The starting design is a nanobody that sits against a galectin from the nematode Meloidogyne, gripping strands and neighbouring loops mainly through CDR2 and CDR3. All structures and changes in binding here are computed, not measured.

Target: MVHIDGKEFLHYYLKDLPRLSLVEVSSAVELSSVQLCYREPFCPGHSILTDLTVPLTIDFAKLGYGTGFAPPKRIIILGTPLAQPESFSINIGEPGQLFVDANVLFRFSLLFNETQFILNTWIVGKGWELEYRYRPKGFPFKVGESFFLEILPSSNNWIHVVFVNGNAFGISRYDLSKVSQMSIEGDIQVSKVILCEQIEM

Starting nanobody: QVQLVESGGGLVQAGGSLRLSCAASRSISSNYVMGWYRQAPGKQRELVADILPGGGTKYADSVKGRFTIARDNAKNTAYLQMNSLKPEDTAVYYCNAENVLKRDSDLWGQGTQVTVSS

A model of the two together, with the target as the first chain:
């Protein structure tokens, strides 16, 4: 993110930030500060959940996060894969029992042994939709290393997943106005979940 | 103002192959989901395959293992490689592009006929 005189000038998500070794600013400008926002996204005035045990379910209404998943909302998850992990999943859905009587509009599944992740949707009465399968170059999750995962909606009902060391795009084409909960399951320790209602500019 | 230009359709015998191309008039690599849909006479348009900006792919069950979607960001072009074609694959194939950052951004090509003879 680039600001000029305290106002955002350019916002761009960079891939492979951990592999970058040089930033060059050239010209006759005098710099007063440089801030690198690569470790933990800033999210003022939001619910910050700690002391979490996986599997977990977060009811957005109980936390005052409201119903619906639309800008400027976003979710930040700080996690660490367990030893010898097989998989973990994050589910975002409508009211009710997920995978029974409530739609799961966004399911993110990481498959450690296949070095892949899958995005899918589960619909009451229909079951699984067609999956998106990602086979990234340089699998971004390492056993025992903490990571940040940011999940945010767009104005056209897309859900984006942004990794600390790269960008990935999730997809949901369903109306997100009834989203009310999130669950996390599998071979991950979650140290923090941040529910955001403002985008730091 | 992005325009989609399709090519590569035609007549082919069962078991044959075709490669469809969809060229965009502008760079689409960072913002667009590109995909292929098909519509046979009397049937609804259905997803065949699409590919996300980050490279994630989705295929209809009826084509999985036979069709491969790819994109070439340098050429602003998406490809659908269709192998082991069956008569049931006969349809008009449409290229689609959607900007993931904008509302009401769906773009459609004019369609190209694929006919698979038995």
């Amino acid at each position: 993110m680039v600001h000029i005189d305290g106002k955002e000038f350019l916002h761009y998500y960079l891939k492979d930030l951990p592999r970058l070794s040089l930033v060059e600013v050239s010209s006759a400008v005098e710099l007063s500060s440089v801030q690198l926002c690569y470790r933990e996204p800033f999210c003022p005035g939001h619910s910050i959940l700690t002391d979490l045990t996986v599997p977990l379910t977060i009811d957005f209404a109980k936390l005052g996060y409201g119903t619906g998943f639309a800008p400027p909302k976003r979710i930040i998850i700080l996690g660490t894969p367990l030893a010898q992990p097989e998989s973990f999943s994050i589910n975002i859905g409508e009211p009710g029992q997920l995978f029974v009587d409530a739609n799961v509009l966004f399911r993110f599944s990481l498959l450690f042994n296949e070095t892949q992740f899958i995005l899918n949707t589960w619909i009451v009465g229909k079951g699984w939709e067609l999956e998106y399968r990602y086979r990234p170059k340089g699998f971004p999750f390492k056993v025992g290393e903490s990571f940040f995962l940011e999940i945010l909606p767009s104005s056209n009902n897309w859900i984006h997943v942004v990794f600390v060391n790269g960008n990935a795009f999730g997809i949901s084409r369903y109306d997100l106005s009834k989203v009310s909960q999130m669950s996390i399951e599998g071979d991950i320790q979650v140290s923090k979940v941040i529910l955001c209602e403002q985008i730091e500019m | 103002q992005v325009q989609l230009v399709e090519s590569g359709g035609g007549l082919v015998q069962a078991g044959g192959s075709l490669r469809l191309s969809c060229a965009a008039s502008r760079s689409i690599s960072s913002n667009y989901v590109m995909g292929w849909y098909r519509q046979a006479p009397g049937k609804q348009r259905e997803l065949v395959a699409d590919i996300l900006p980050g490279g994630g792919t989705k295929y209809a069950d009826s084509v999985k293992g036979r069709f491969t979607i790819a994109r070439d960001n340098a050429k602003n072009t998406a490809y659908l490689q269709m192998n082991s074609l069956k008569p049931e694959d006969t349809a008009v194939y449409y290229c689609n592009a959607e900007n993931v950052l904008k509302r009401d951004s769906d773009l459609w090509g004019q369609g190209t006929q694929v006919t698979v003879s038995s």

Numbering runs sequentially along each chain, not by an antibody scheme, and every swap is in the nanobody. Its CDR2 lies along the target's L130 to Y134, with a backbone hydrogen bond from T57 to the target's R133. Its V33, L52, E98 and V100 gather around the target's W158, and E98 forms a salt bridge with the target's R173. Further along, CDR3 hydrogen-bonds to the target's S155 and N156. This design is the initial lead.

With V33->I, E98->T and V100->Y installed, the nanobody is predicted to be a far inferior binder. No reliable pose emerges. All three original residues, from CDR1 and CDR3, touch the target's W158. Threonine cannot keep the salt bridge to the target's R173, and the larger side chains may crowd the site, but these effects cannot be separated.

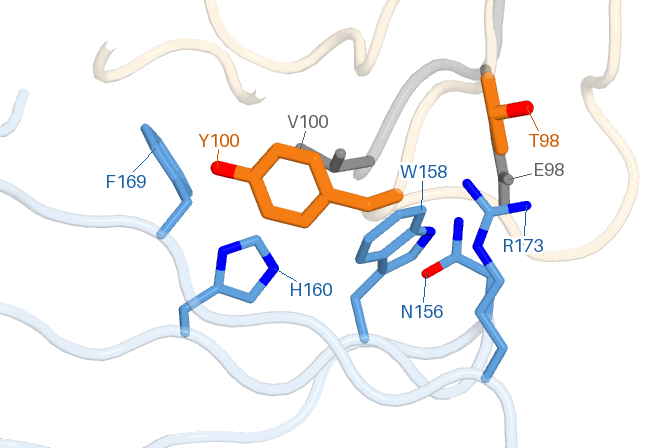
V100->Y and E98->T laid onto the lead's pose near the target's W158, H160 and R173, with old side chains gray, new ones orange and target residues blue. Throughout, dashed lines are the polar contacts of just the one model drawn; the text counts only contacts that most of the models share.

If V33->Q and K58->R are engineered in, the target is expected to find the nanobody a tighter partner. Glutamine still rests on the target's W158. In CDR2, arginine keeps lysine's contacts with the target's L130, E131 and Y132, including the hydrogen bond to Y132. Its broad, positive tip may suit this acidic and aromatic patch, though the unchanged contacts single out neither swap. This candidate becomes the current lead.

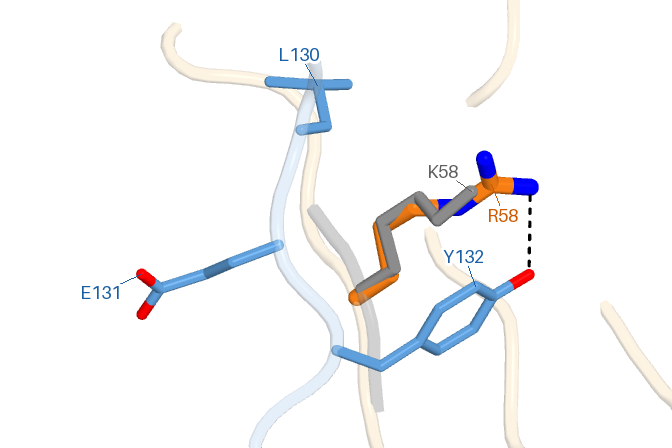
K58->R beside the target's L130, E131 and Y132.

The L52->E, E98->R and V100->A variant is predicted to bind far worse. Its placement is uncertain. In the current lead, L52 nestles among the target's Y132, Y134 and W158, a probably unwelcoming spot for a charge. Arginine at 98 would face the target's R173, like charge against like, and alanine offers less surface to its W158 and H160.

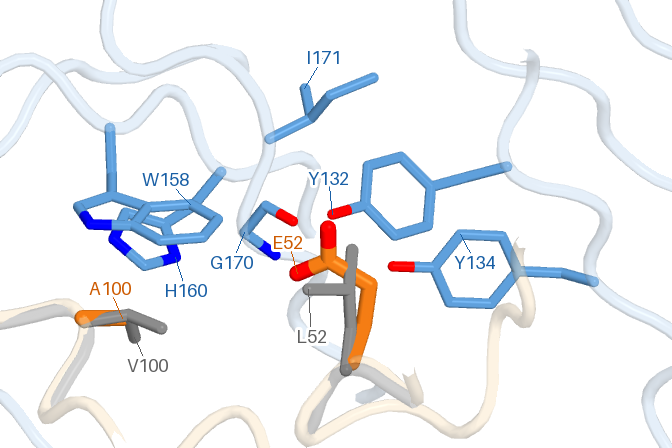
L52->E and V100->A laid onto the lead's pose among the target's Y132, Y134, W158 and H160.

With S29->Y, G55->W and V100->Y, predicted affinity sinks far below the current lead's. Position 29 in CDR1 makes no lasting contact either way, and tryptophan at 55 only grazes the target's Y134. Tyrosine at 100 still meets the target's W158 and H160, while its backbone hydrogen bond moves from the target's S154 to N156. The added bulk seems to buy little, and may displace the loops.

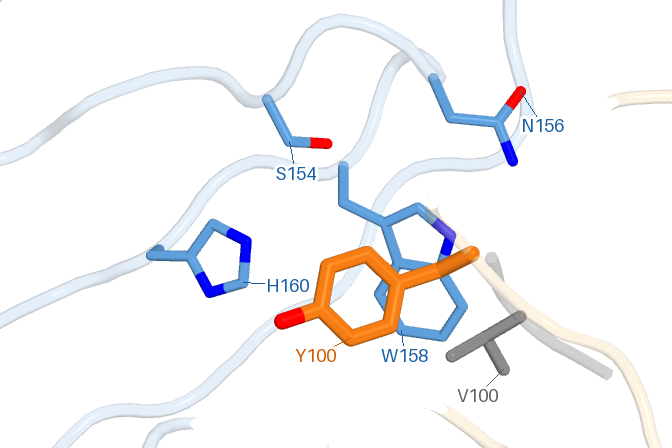
V100->Y near the target's S154, N156, W158 and H160.

Carrying N99->D, V100->T and R103->K, all in CDR3, the nanobody is modelled as an inferior binder. Aspartate keeps the backbone bond to the target's N156. Threonine stays against the target's W158 but trades packing on H160 for a backbone bond, and the bond to S154 goes. Lysine merely touches the target's S155, without arginine's hydrogen bonds to S155 and N156. Conservative swaps can apparently still weaken a polar network.

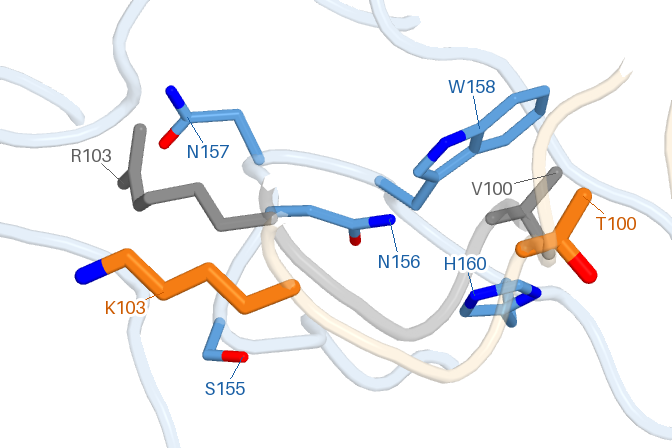
V100->T and R103->K near the target's S155, N156, W158 and H160.

Given S30->Y and L52->I, the target is expected to find the nanobody a looser partner. Position 30 stays clear of the interface. Isoleucine keeps the target's Y132 and W158 but exchanges Y134 for F169, and the nanobody's G54 gains a backbone bond to Y134. Branching nearer the backbone may fit this aromatic pocket less well, though the tyrosine could also contribute.

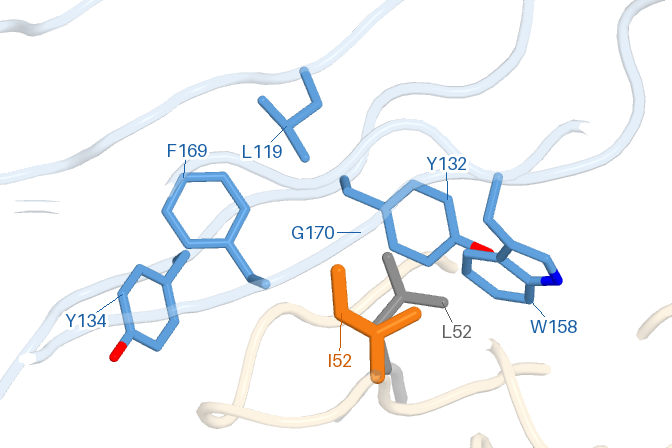
L52->I among the target's Y132, Y134, W158 and F169.

The L52->F variant binds far worse in the prediction. It finds no dependable pose, and here a single swap is responsible. Phenylalanine is hydrophobic like leucine, so the likely problem is shape: a rigid ring may not fit between the target's Y132, Y134 and W158.

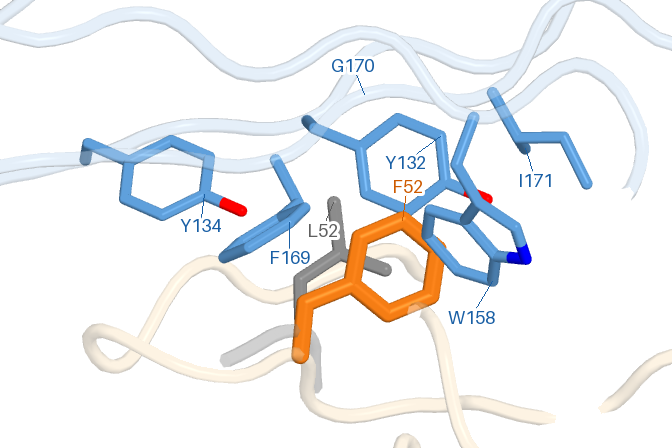
L52->F near the target's Y132, Y134 and W158.

The computed affinity of the G55->A and R103->Y variant falls far below the current lead's. Alanine brushes the target's R133 and Y134 as glycine does. Tyrosine keeps the hydrogen bond to the target's S155 backbone and lies against S155 and N156, though the backbone bond to N156 goes. Such modest changes hardly explain the drop; the CDR2 turn may need glycine's flexibility at 55.

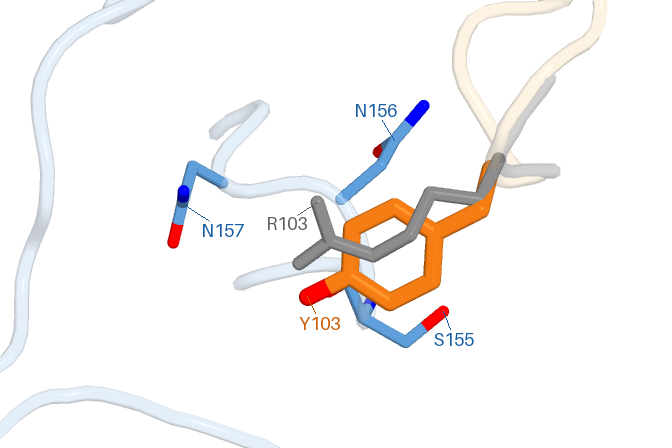
R103->Y beside the target's S155, N156 and N157.

With S29->E and G56->Y in place, the nanobody is predicted to be a much poorer binder. No trustworthy pose results. The original S29 has no steady contact, whereas G56 skims the target's Y132, R133 and Y134. A ring there could disturb the neighbouring backbone bond between the nanobody's T57 and the target's R133.

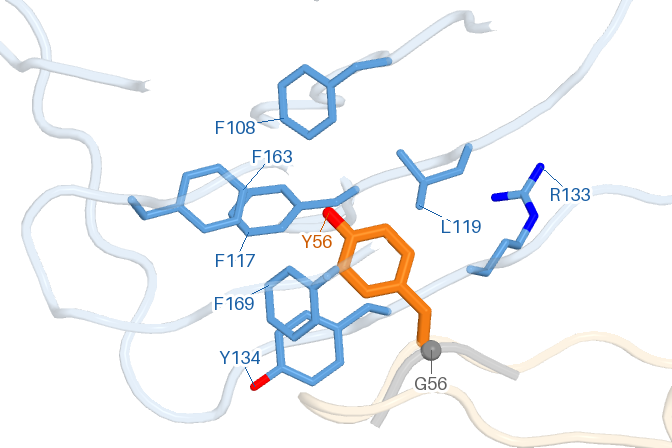
G56->Y near the target's L119, R133, Y134 and F169.

If P53->V is introduced, the target should, by prediction, find a looser partner. Both residues only lightly touch the target's Y134, A168 and F169, and the nanobody's V100 even gains a backbone bond to the target's N156. Contacts do not explain the loss, so proline may matter by holding CDR2 in shape.

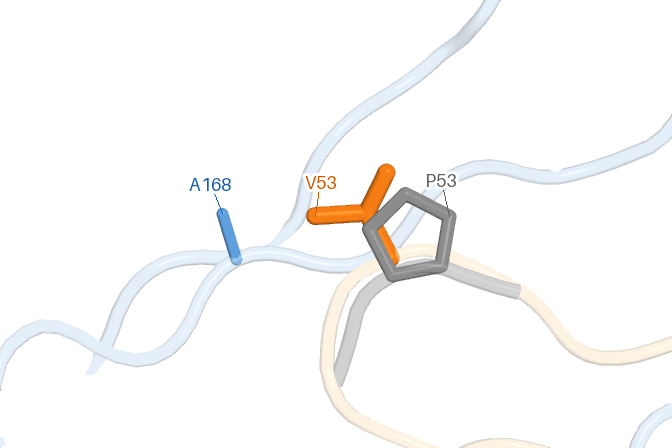
P53->V beside the target's A168.

The R58->Q, N99->L and L101->V variant is expected to bind far worse. It cannot be placed with confidence. Glutamine lacks arginine's reach and charge beside the target's L130, E131 and Y132. The original N99 bonds to the target's N156 through backbone, which leucine could in principle preserve, while valine shortens the side chain that meets the target's H160. Any of these could contribute.

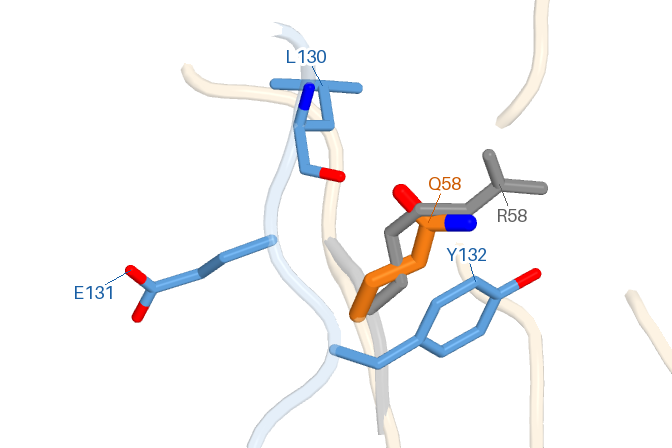
R58->Q laid onto the lead's pose beside the target's L130, E131 and Y132.

With G54->E, G56->E and R58->Q, modelled affinity drops far below the current lead's. The pose is again unresolved. Both glycines lie close to the target's Y134 in the lead. Replacing them while removing arginine makes CDR2 much more negative, which may be unfavorable near the target's E131, and also restricts its backbone.

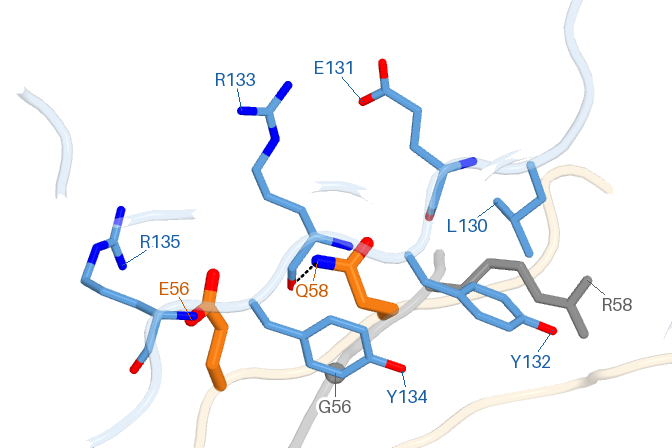
R58->Q and G56->E along the target's L130 to R135.

With Q33->I and L52->W installed, the nanobody is predicted to prove a far inferior binder. No convincing pose forms. Both original residues lean on the target's W158, and tryptophan probably overfills the space leucine occupies beside the target's Y132 and Y134, echoing the phenylalanine result. Isoleucine's share is unknown.

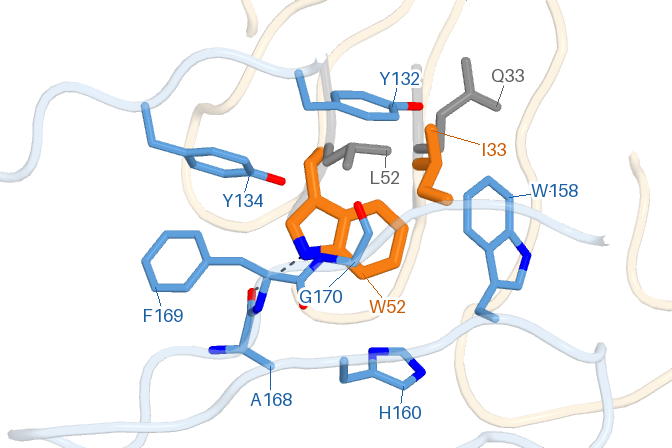
L52->W and Q33->I around the target's Y132, Y134 and W158.

If G54->E, L101->W and R103->Y are engineered in, the target is predicted to find a tighter partner. Tryptophan keeps leucine's contact with the target's H160 and extends to L152, plausibly burying more hydrophobic surface. Tyrosine lies against the target's S155 and N156 and hydrogen-bonds to N157 instead of those two. Glutamate grazes the target's Y13, K15 and A168. The nanobody's Q33 also gains a hydrogen bond to the target's Y132, and its V100 a backbone bond to H160.

Credit belongs to the combination, which becomes the current lead. Both G54->E and R103->Y appear in earlier losing candidates, so a group's failure need not condemn each member.

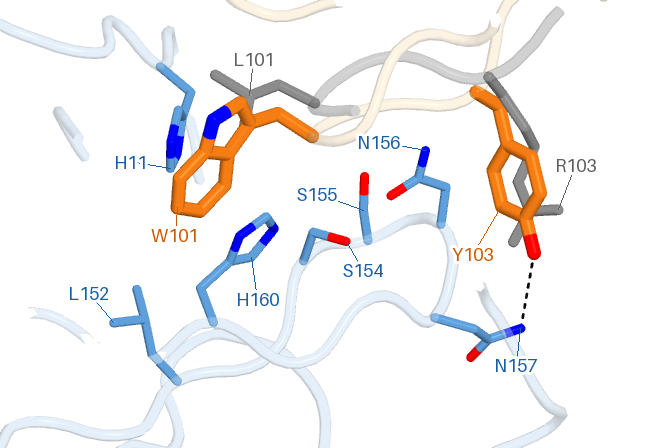
L101->W and R103->Y near the target's L152, S155, N156, N157 and H160.

The D50->I, T57->Y and W101->T variant is computed to bind far worse. No reliable placement is found. Isoleucine cannot make aspartate's hydrogen bond to the target's Y132, and threonine is probably too small to span the target's L152 and H160. Tyrosine at 57 could keep the backbone bond to the target's R133, but its bulk may interfere.

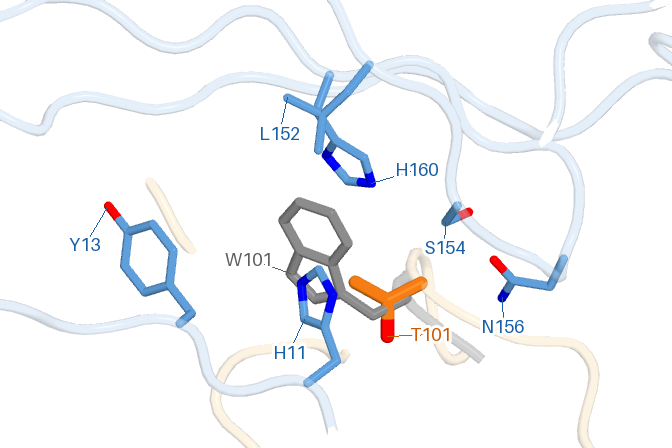
W101->T laid onto the lead's pose near the target's L152 and H160.

With Q33->V, predicted affinity rises above the current lead's. Restoring the original valine gives up the hydrogen bond to the target's Y132 but keeps contact with W158, and the nanobody's E98 now also nestles against the target's R173. A compact hydrophobic group seems to suit this spot better than an amide. That hints that K58->R drove the earlier gain, although the background has since changed. This candidate becomes the current lead.

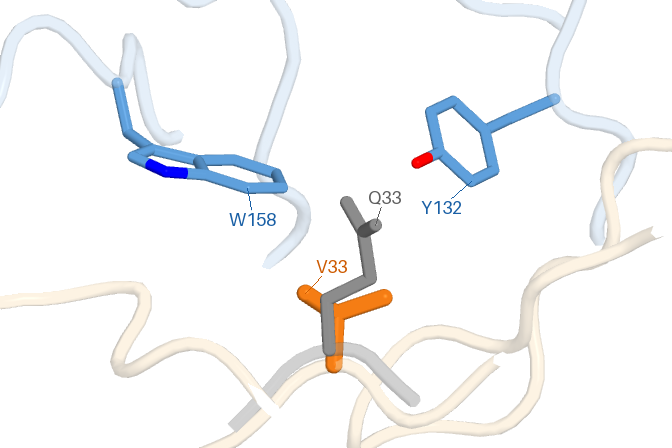
Q33->V beside the target's Y132 and W158.

The best design overall carries G54->E, K58->R, L101->W and R103->Y. It has a confidently modelled interface and is predicted to bind far better than the start.

Final nanobody: QVQLVESGGGLVQAGGSLRLSCAASRSISSNYVMGWYRQAPGKQRELVADILPEGGTRYADSVKGRFTIARDNAKNTAYLQMNSLKPEDTAVYYCNAENVWKYDSDLWGQGTQVTVSS

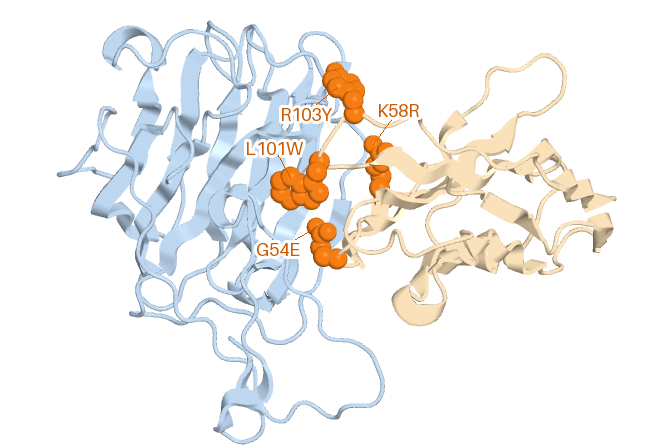
The final complex, with the target pale blue, the nanobody pale orange and side chains differing from the start as orange spheres.

For this target, the predictions favor modestly sized hydrophobic side chains around its W158: valine at the nanobody's 33 and 100, and leucine at 52. Room for a large aromatic appears at 101, over the target's L152 and H160. They also favor keeping the nanobody's D50 and R58 bonded to the target's Y132, E98 paired with its R173, and the backbone bonds from T57 to its R133 and from N99 and K102 to its N156. In the final model, the nanobody's E54 lies against the target's Y134, A168 and F169, while Y103 has no clear contact, leaving its role uncertain.

The clearest things to avoid, from single swaps, are phenylalanine at 52, valine in place of P53 and glutamine at 33. More tentatively, because the evidence comes from grouped swaps, the predictions favor keeping glycine at 55 and 56, preserving the charges at 50, 58 and 98, and avoiding extra bulk at 33 and 100.